# Antibody Fv substitutions against SdhE

The target is the FAD assembly factor SdhE from Gammaproteobacteria.

Target sequence: MTTDEQLASTDVEALRRLRWSCRRGMLELDLLLDAFLKHGFVKLDARGRETFERLLDYPDTTLLQLLMGQMQSSDRDVAHVVEFIRQTARHPS

Starting Fv, with heavy chain (HC) and light chain (LC) each numbered sequentially: VH: EVTLKESGPALVKPTQTLTLTCTFSGFSLSNDFGAVGWIRQPPGKALEWLANIFFDDDKYYNPSLKNRLTISKDTSKNQVVLTMTNMDPVDTATYYCARSTIRKTDVWGQGTMVTVSS VL: DIQMTQSPSSLSASVGDRVTITCLASEDIRKRLAWYQQKPGKAPKLLIYAADTLQSGVPSRFSGSGSGTDYTLTISSLQPEDFATYYCQQQFNPSLTFGGGTKVEIK

In silico complex, binder last:
């Protein structure tokens, strides 16, 4: 009877976990990831969204180095999403 | 040094609203990371997380208590306030405020005991 | 919500014993797990975060391990000051659930 309510609750919970995972406790990271969630995440395809979630498992210093352009990833999917996060920070609309 | 301290009433009657204030120092929700949150512990029982608030006013609540809880902050006073409605004797507990991130809750206040009885 | 099942609920041990406490999560929490120590009348103290990272100032006899749903706190050689209640907490889901606690008592 409540399958749609359960699915909607699951989607809300997934989005809450994603936003929670973006809260790293480092102001620069938190601002970059928040801007991306608001303006860029919706533009990713399913592969891009999966890659973004994998990025959120990276250590904070590594993730910051990638997002600030101080480190490059050899994984093409990661490099693509990192660049998209960086572009979103420059052009947040 | 980071510190947090809870303040509020020691005794509340059933059906009343509890208001607790967390005053903290050594960090700021306007310039720093993470969140301030509330955890309670009934006497002799396990810890129960209640709510968190972040610097940008993002808020998270324990789903089983969501309709009874409100969390807010006053950044200029370094304060976080928890309001819990319709108190019941089962809500008797020590209430802690604490600093949290996604990885850990690393600094806790000493706690304040709140008793709910007639 | 992610349920955290902590075991045992209590144990008795002697100084010098190796103590192992477990936490089972109802779903994969990707190592977003913390361990706390609490002594009577005191606030909890963080021991371990991210499943296996020791908090600054915590003795090296404490260690954490695990991944997925299964996590363990180990005290390699129990000391008199280690008699306390221990809690795990998942931090993968913002509904930050705790385990039920494990009371470690002196034998």
């Amino acid at each position: 009877m409540t399958t749609d309510e359960q699915l909607a609750s699951t989607d809300v919970e997934a989005l809450r976990r994603l936003r929670w995972s973006c809260r790293r406790g480092m102001l620069e990271l938190d601002l970059l990831l928040d801007a991306f969630l608001k303006h860029g995440f919706v533009k990713l395809d399913a592969r891009g969204r999966e890659t973004f979630e994998r990025l959120l498992d990276y250590p904070d210093t590594t993730l910051l180095q990638l997002l600030m352009g101080q480190m490059q990833s050899s994984d093409r999917d990661v490099a693509h999403v990192v660049e998209f996060i960086r572009q979103t920070a420059r052009h947040p609309s | 040094e980071v510190t947090l301290k809870e303040s509020g009433p020691a005794l509340v009657k059933p059906t009343q609203t509890l208001t607790l204030t967390c005053t903290f120092s050594g960090f700021s929700l306007s310039n720093d990371f993470g969140a301030v949150g509330w955890i309670r512990q009934p006497p002799g029982k396990a810890l129960e997380w209640l709510a968190n608030i972040f610097f940008d006013d993002d808020k998270y609540y324990n789903p089983s208590l969501k309709n009874r809880l409100t969390i807010s902050k006053d950044t200029s006073k370094n304060q976080v306030v928890l309001t819990m409605t319709n108190m019941d004797p089962v809500d008797t507990a020590t209430y802690y405020c604490a600093r949290s991130t996604i990885r850990k809750t690393d600094v806790w206040g000493q706690g304040t005991m709140v008793t709910v009885s007639s | 919500d992610i349920q955290m099942t902590q075991s045992p609920s209590s144990l008795s041990a002697s100084v010098g014993d190796r103590v192992t406490i477990t936490c089972l999560a109802s779903e994969d929490i990707r190592k977003r797990l913390a361990w706390y120590q609490q002594k009577p009348g005191k606030a909890p103290k963080l021991l371990i975060y991210a499943a296996d990272t020791l908090q600054s100032g915590v003795p090296s006899r404490f260690s954490g391990s695990g991944s997925g749903t299964d996590y363990t706190l180990t005290i390699s050689s129990l000391q008199p000051e280690d008699f306390a209640t221990y809690y795990c907490q998942q931090q993968f889901n913002p509904s930050l659930t705790f385990g039920g606690g494990t009371k470690v008592e002196i034998k």

Nothing here was measured in the lab; all structures and binding effects are computational predictions.

## The light chain loops

Bearing the LC F92Y substitution, the binder is predicted to bind SdhE with unchanged strength. LC Phe92, in CDR-L3, rests against SdhE Arg17. Tyrosine keeps that contact and adds a hydrogen bond to the same arginine, which may be worth little more than the bonds to water it replaces. Phenylalanine stays.

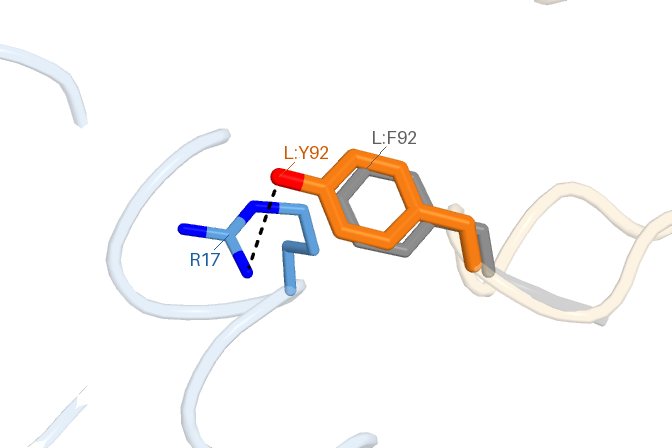
LC F92Y beside SdhE Arg17, with the old side chain in gray, the new one in orange and the target in blue. Only one of the repeated predictions is pictured each time, with dashes for its possible hydrogen bonds; the description keeps to bonds found in a majority of the models.

LC S95Q on the binder: predicted binding is flat against the best design so far, still the starting Fv. Neither serine nor the longer glutamine holds a lasting contact with the target from this CDR-L3 position. Elsewhere, HC Phe33 picks up SdhE Leu31 without apparent benefit, and the substitution is dropped.

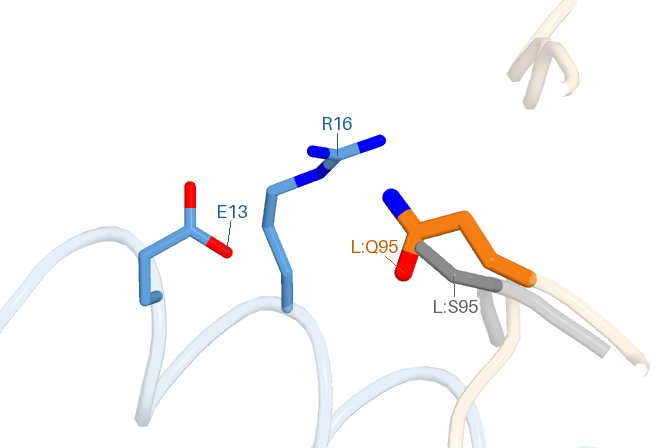
LC S95Q with SdhE Glu13 and Arg16.

For predicted binding, LC R32N is inconsequential. LC Arg32, in CDR-L1, forms a salt bridge with SdhE Asp57 and a hydrogen bond to the backbone of SdhE Leu56, and asparagine gives up both. The arginine also sits near the positive SdhE Arg24, so relief from that repulsion may offset the loss. Arginine stays.

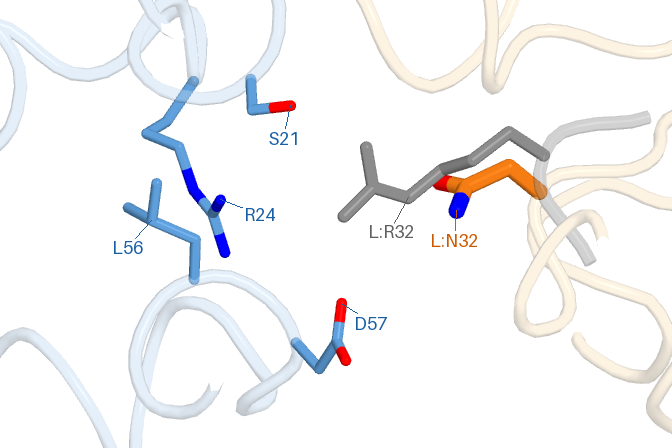
LC R32N with SdhE Ser21, Arg24, Leu56 and Asp57.

## Around SdhE Trp20 and Arg17

With the HC F54S substitution, the binder is expected to hold the target about as strongly as before. The CDR-H2 phenylalanine lies against SdhE Trp20 and Arg23, whereas serine only grazes the arginine. Meanwhile, HC Thr101 meets SdhE Arg24 and LC Arg32 hydrogen bonds to SdhE Ser21, which may make up for the missing ring. The mutant is not kept.

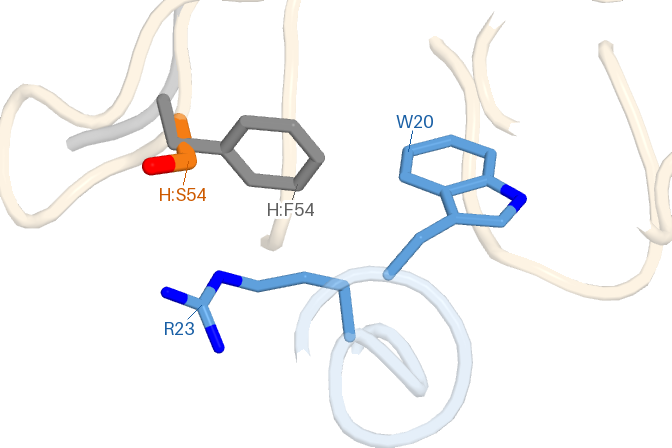
HC F54S with SdhE Trp20 and Arg23.

HC I102L on the binder: computed binding is level with the best design so far. HC Ile102, in CDR-H3, sits against SdhE Trp20, Ser21 and Arg23, and leucine extends that footprint to SdhE Arg24. The side chains are equal in size and both nonpolar, so moving the branch probably changes little chemically. Isoleucine stays.

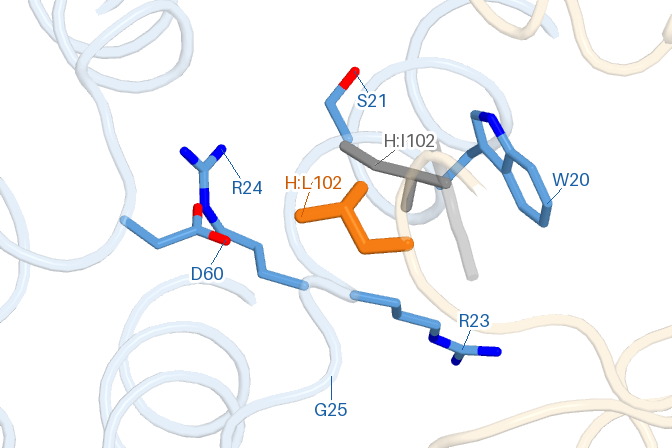
HC I102L with SdhE Trp20, Ser21, Arg23 and Arg24.

For modelled binding, LC P94W makes no real difference. The CDR-L3 proline touches SdhE Arg17 and Trp20, and tryptophan spreads further along that helix to SdhE Glu13 and Arg16. The added surface is charged, so covering it with a large ring may offer little hydrophobic reward. Proline is retained.

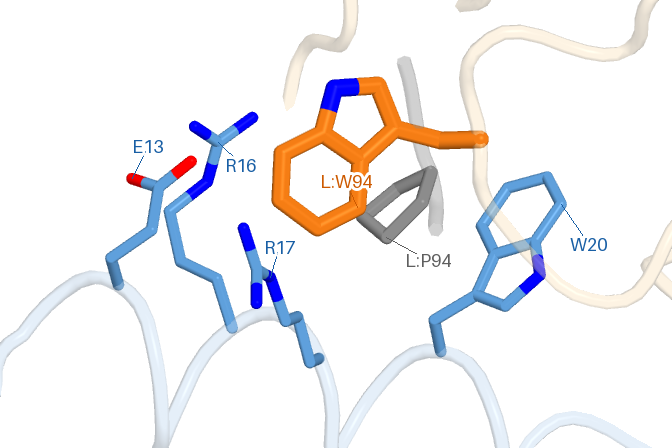
LC P94W with SdhE Glu13, Arg16, Arg17 and Trp20.

Bearing the LC N93S substitution, the binder is predicted to bind more strongly. Asparagine at this CDR-L3 position only brushes SdhE Arg17 and Trp20. Serine settles against SdhE Arg17 and hydrogen bonds to SdhE Glu13. A hydroxyl is a good partner for a carboxylate, and the shorter side chain may fit more easily against the helix. This mutant becomes the best design so far.

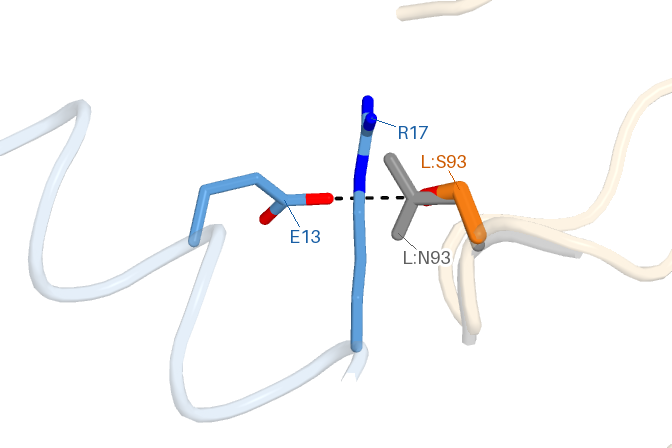
LC N93S with SdhE Glu13 and Arg17.

LC F92Y on the binder, now alongside LC Ser93: predicted binding is again flat. Both rings lean on SdhE Arg17, but this time tyrosine adds no hydrogen bond, and LC Arg30 loses its bond to the backbone of SdhE Glu53. The hydroxyl seems dispensable in either background, and phenylalanine stays.

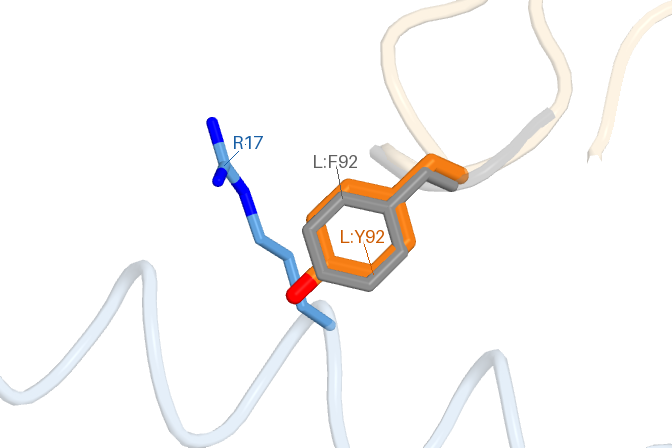
LC F92Y with SdhE Arg17.

## The heavy chain loops and the base of CDR-L3

For computed binding, HC F33L is neutral. In the current model, this CDR-H1 phenylalanine lies on SdhE Leu27, Asp30 and Leu31. Leucine covers much the same patch, trading SdhE Leu31 for Gly25, which suggests that an aromatic ring is not required here. The substitution is not carried forward.

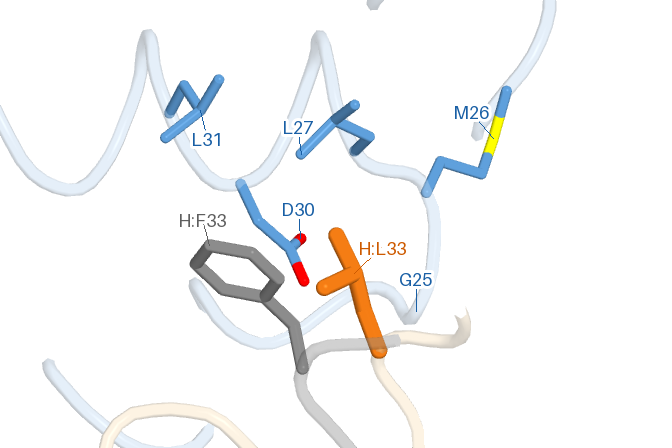
HC F33L with SdhE Gly25, Leu27, Asp30 and Leu31.

Carrying the LC Q91L substitution, the binder is expected to bind more strongly. Both glutamine and leucine hydrogen bond to SdhE Trp20 through their own backbone, so the contacts do not explain the gain. Possibly a nonpolar side chain sits better within the Fv and steadies CDR-L3. LC Leu91 joins LC Ser93 in the best design so far.

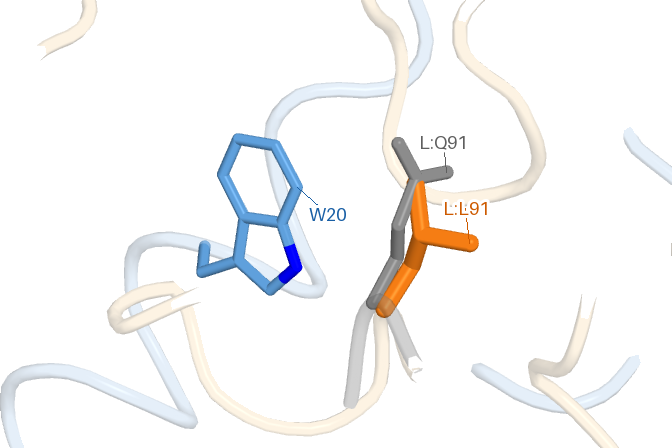
LC Q91L with SdhE Trp20.

HC I102W on the binder: modelled binding is flat against the best design so far. Isoleucine now contacts SdhE Trp20, Ser21 and Arg24, and the much larger tryptophan touches the same residues. As with leucine, a different hydrophobic shape appears to add nothing at this spot in CDR-H3, and the mutant is set aside.

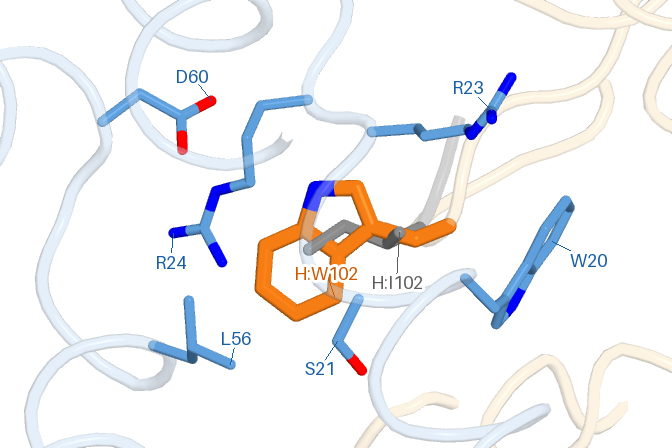
HC I102W with SdhE Trp20, Ser21, Arg23 and Arg24.

For predicted binding, HC F54W is inconsequential. Tryptophan covers SdhE Trp20 and Arg23 just as phenylalanine does. Around it, HC Phe55 takes over SdhE Leu27 and Asp30 from HC Phe33, HC Tyr60 meets SdhE Trp20, and HC Asp58 loses its salt bridge to SdhE Arg19. Since serine is also neutral, this position seems tolerant of size. Phenylalanine stays.

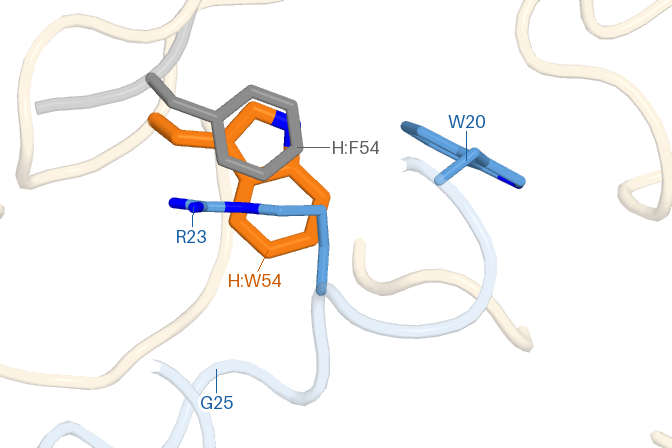
HC F54W with SdhE Trp20, Arg23 and Gly25.

Bearing the HC D58E substitution, the binder has essentially unchanged computed affinity. Either acid reaches from CDR-H2 to form a salt bridge with SdhE Arg19, whose flexible side chain can presumably accommodate the extra methylene. HC Phe33 slips off SdhE Leu27 at no evident cost. Aspartate is retained.

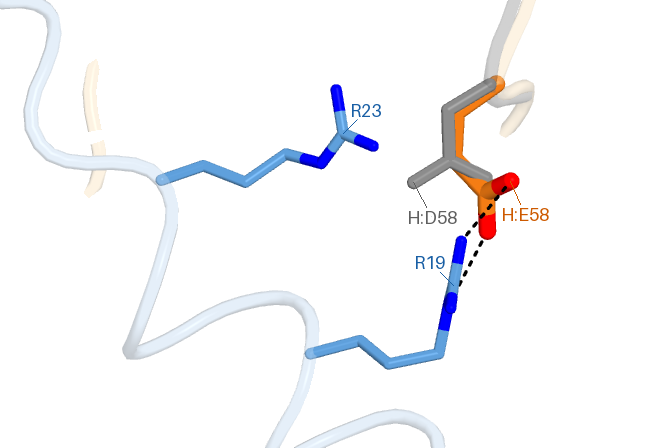
HC D58E with SdhE Arg19 and Arg23.

LC L91Y on the binder: predicted binding is down against the best design so far. The backbone at LC 91 still bonds to SdhE Trp20, and the differences lie elsewhere. HC Phe33 leaves SdhE Leu27 and Asp30, and LC Arg32 loses its hydrogen bond to SdhE Ser21, although HC Tyr60 gains contact with SdhE Trp20. Leucine outperforms both glutamine and tyrosine, so a medium-sized nonpolar side chain may support the surrounding loops best. Leucine stays.

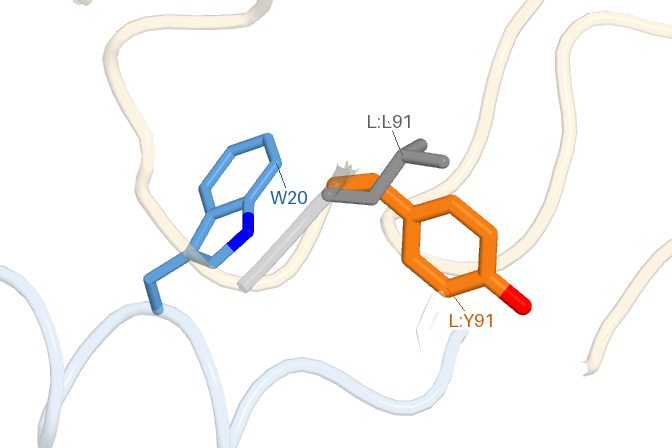
LC L91Y with SdhE Trp20.

## Charged patches on the SdhE helices

For modelled binding, LC P94R is harmful. Proline here lies against SdhE Arg16, Arg17 and Trp20. Arginine loses the SdhE Arg17 contact and, while it bonds to the backbone of SdhE Arg16, brings a positive charge close to SdhE Arg19.

The neighbors shift too. HC Phe54 and HC Asp56 let go of SdhE Arg23, and LC Ser95 loses a hydrogen bond to SdhE Arg16. In exchange, HC Ala35 touches SdhE Trp20, HC Phe55 touches SdhE Arg23, and HC Asp58 pairs with SdhE Arg16. Because bulky tryptophan is tolerated here in the starting Fv, charge is a likelier cause than size. Proline stays.

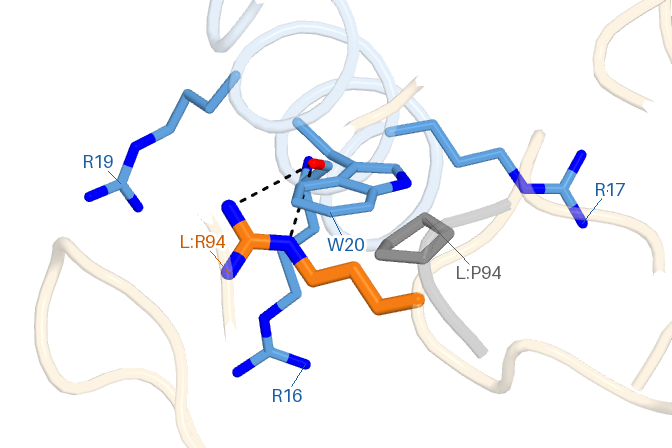
LC P94R with SdhE Arg16, Arg17, Arg19 and Trp20.

With the LC R30Y substitution, the binder is predicted to bind less strongly. LC Arg30, in CDR-L1, makes a salt bridge with SdhE Asp57 and a hydrogen bond to the backbone of SdhE Glu53, while tyrosine finds no stable partner. The salt bridge is probably the greater loss, since the hydrogen bond also disappears in a neutral LC F92Y mutant. Unlike LC R32N, this substitution relieves no evident repulsion in return. Arginine is retained.

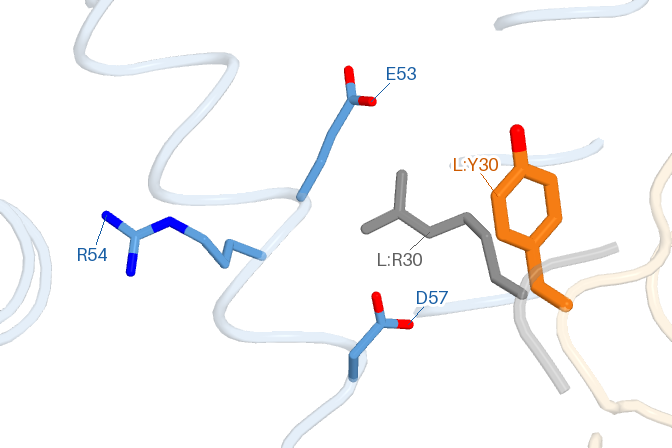
LC R30Y with SdhE Glu53, Arg54 and Asp57.

## CDR-H3 and the end of the SdhE Trp20 helix

For predicted binding, HC I102S is beneficial. Isoleucine offers only nonpolar contact with SdhE Trp20, Ser21 and Arg24. Serine stays against SdhE Trp20 and Ser21 and hydrogen bonds to the backbone of both, as well as to that of SdhE Arg23. Its own main chain also pairs with the SdhE Arg23 main chain. Nearby, HC Thr101 comes against SdhE Arg24, and HC Arg103 trades its salt bridge with SdhE Asp60 for a hydrogen bond to the SdhE Leu56 backbone.

The target's helix gives way to a loop here, and such helix ends often leave backbone carbonyls without partners. A small hydroxyl side chain can plausibly cap them in a way that isoleucine, leucine and tryptophan cannot. The substitution is kept.

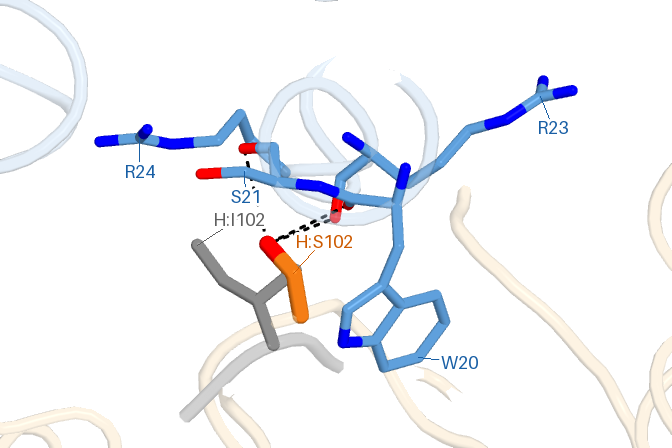
HC I102S with SdhE Trp20, Ser21, Arg23 and Arg24.

## The whole interface

The best design overall combines LC N93S, LC Q91L and HC I102S. Its predicted binding is far better than that of the starting Fv, and its interface is modelled with confidence.

Final sequence: VH: EVTLKESGPALVKPTQTLTLTCTFSGFSLSNDFGAVGWIRQPPGKALEWLANIFFDDDKYYNPSLKNRLTISKDTSKNQVVLTMTNMDPVDTATYYCARSTSRKTDVWGQGTMVTVSS VL: DIQMTQSPSSLSASVGDRVTITCLASEDIRKRLAWYQQKPGKAPKLLIYAADTLQSGVPSRFSGSGSGTDYTLTISSLQPEDFATYYCQQLFSPSLTFGGGTKVEIK

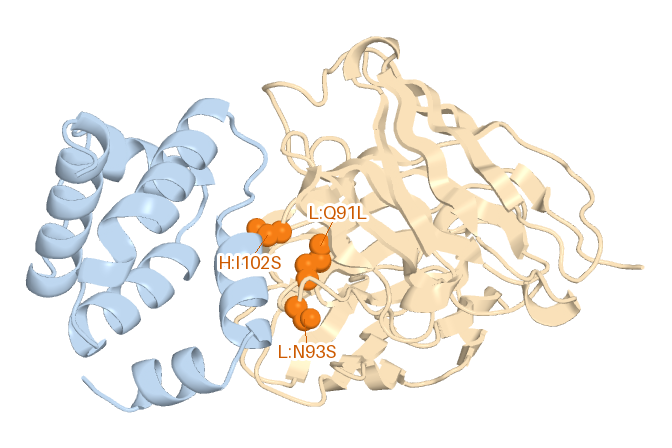
The final complex, with SdhE in pale blue, the Fv in pale orange and the side chains that differ from the start as orange spheres.

The predictions favor a binder centered on SdhE Trp20, with HC Phe54, LC Pro94 and LC Leu96 gathered around that residue. They favor a small hydrogen bond donor at HC 102 to engage the backbone at the helix end, and a medium-sized nonpolar residue at LC 91. Serine is also preferred to asparagine at LC 93, although its bond to SdhE Glu13 does not persist in the final model, so the reason is uncertain.

Around this center, the models pair opposite charges. HC Asp56 and HC Asp58 meet SdhE Arg23, LC Glu27 meets SdhE Arg17, and LC Arg30 and LC Arg32 meet SdhE Asp57. Of those binder arginines, LC Arg30 appears to be the one to protect.

The changes to avoid, on these predictions, are a positive charge at LC 94 facing the arginine-rich helix, a large aromatic at LC 91, and loss of the arginine at LC 30. Extra bulk at HC 54, HC 102 or LC 94 brings no predicted gain, even where it touches more of the target.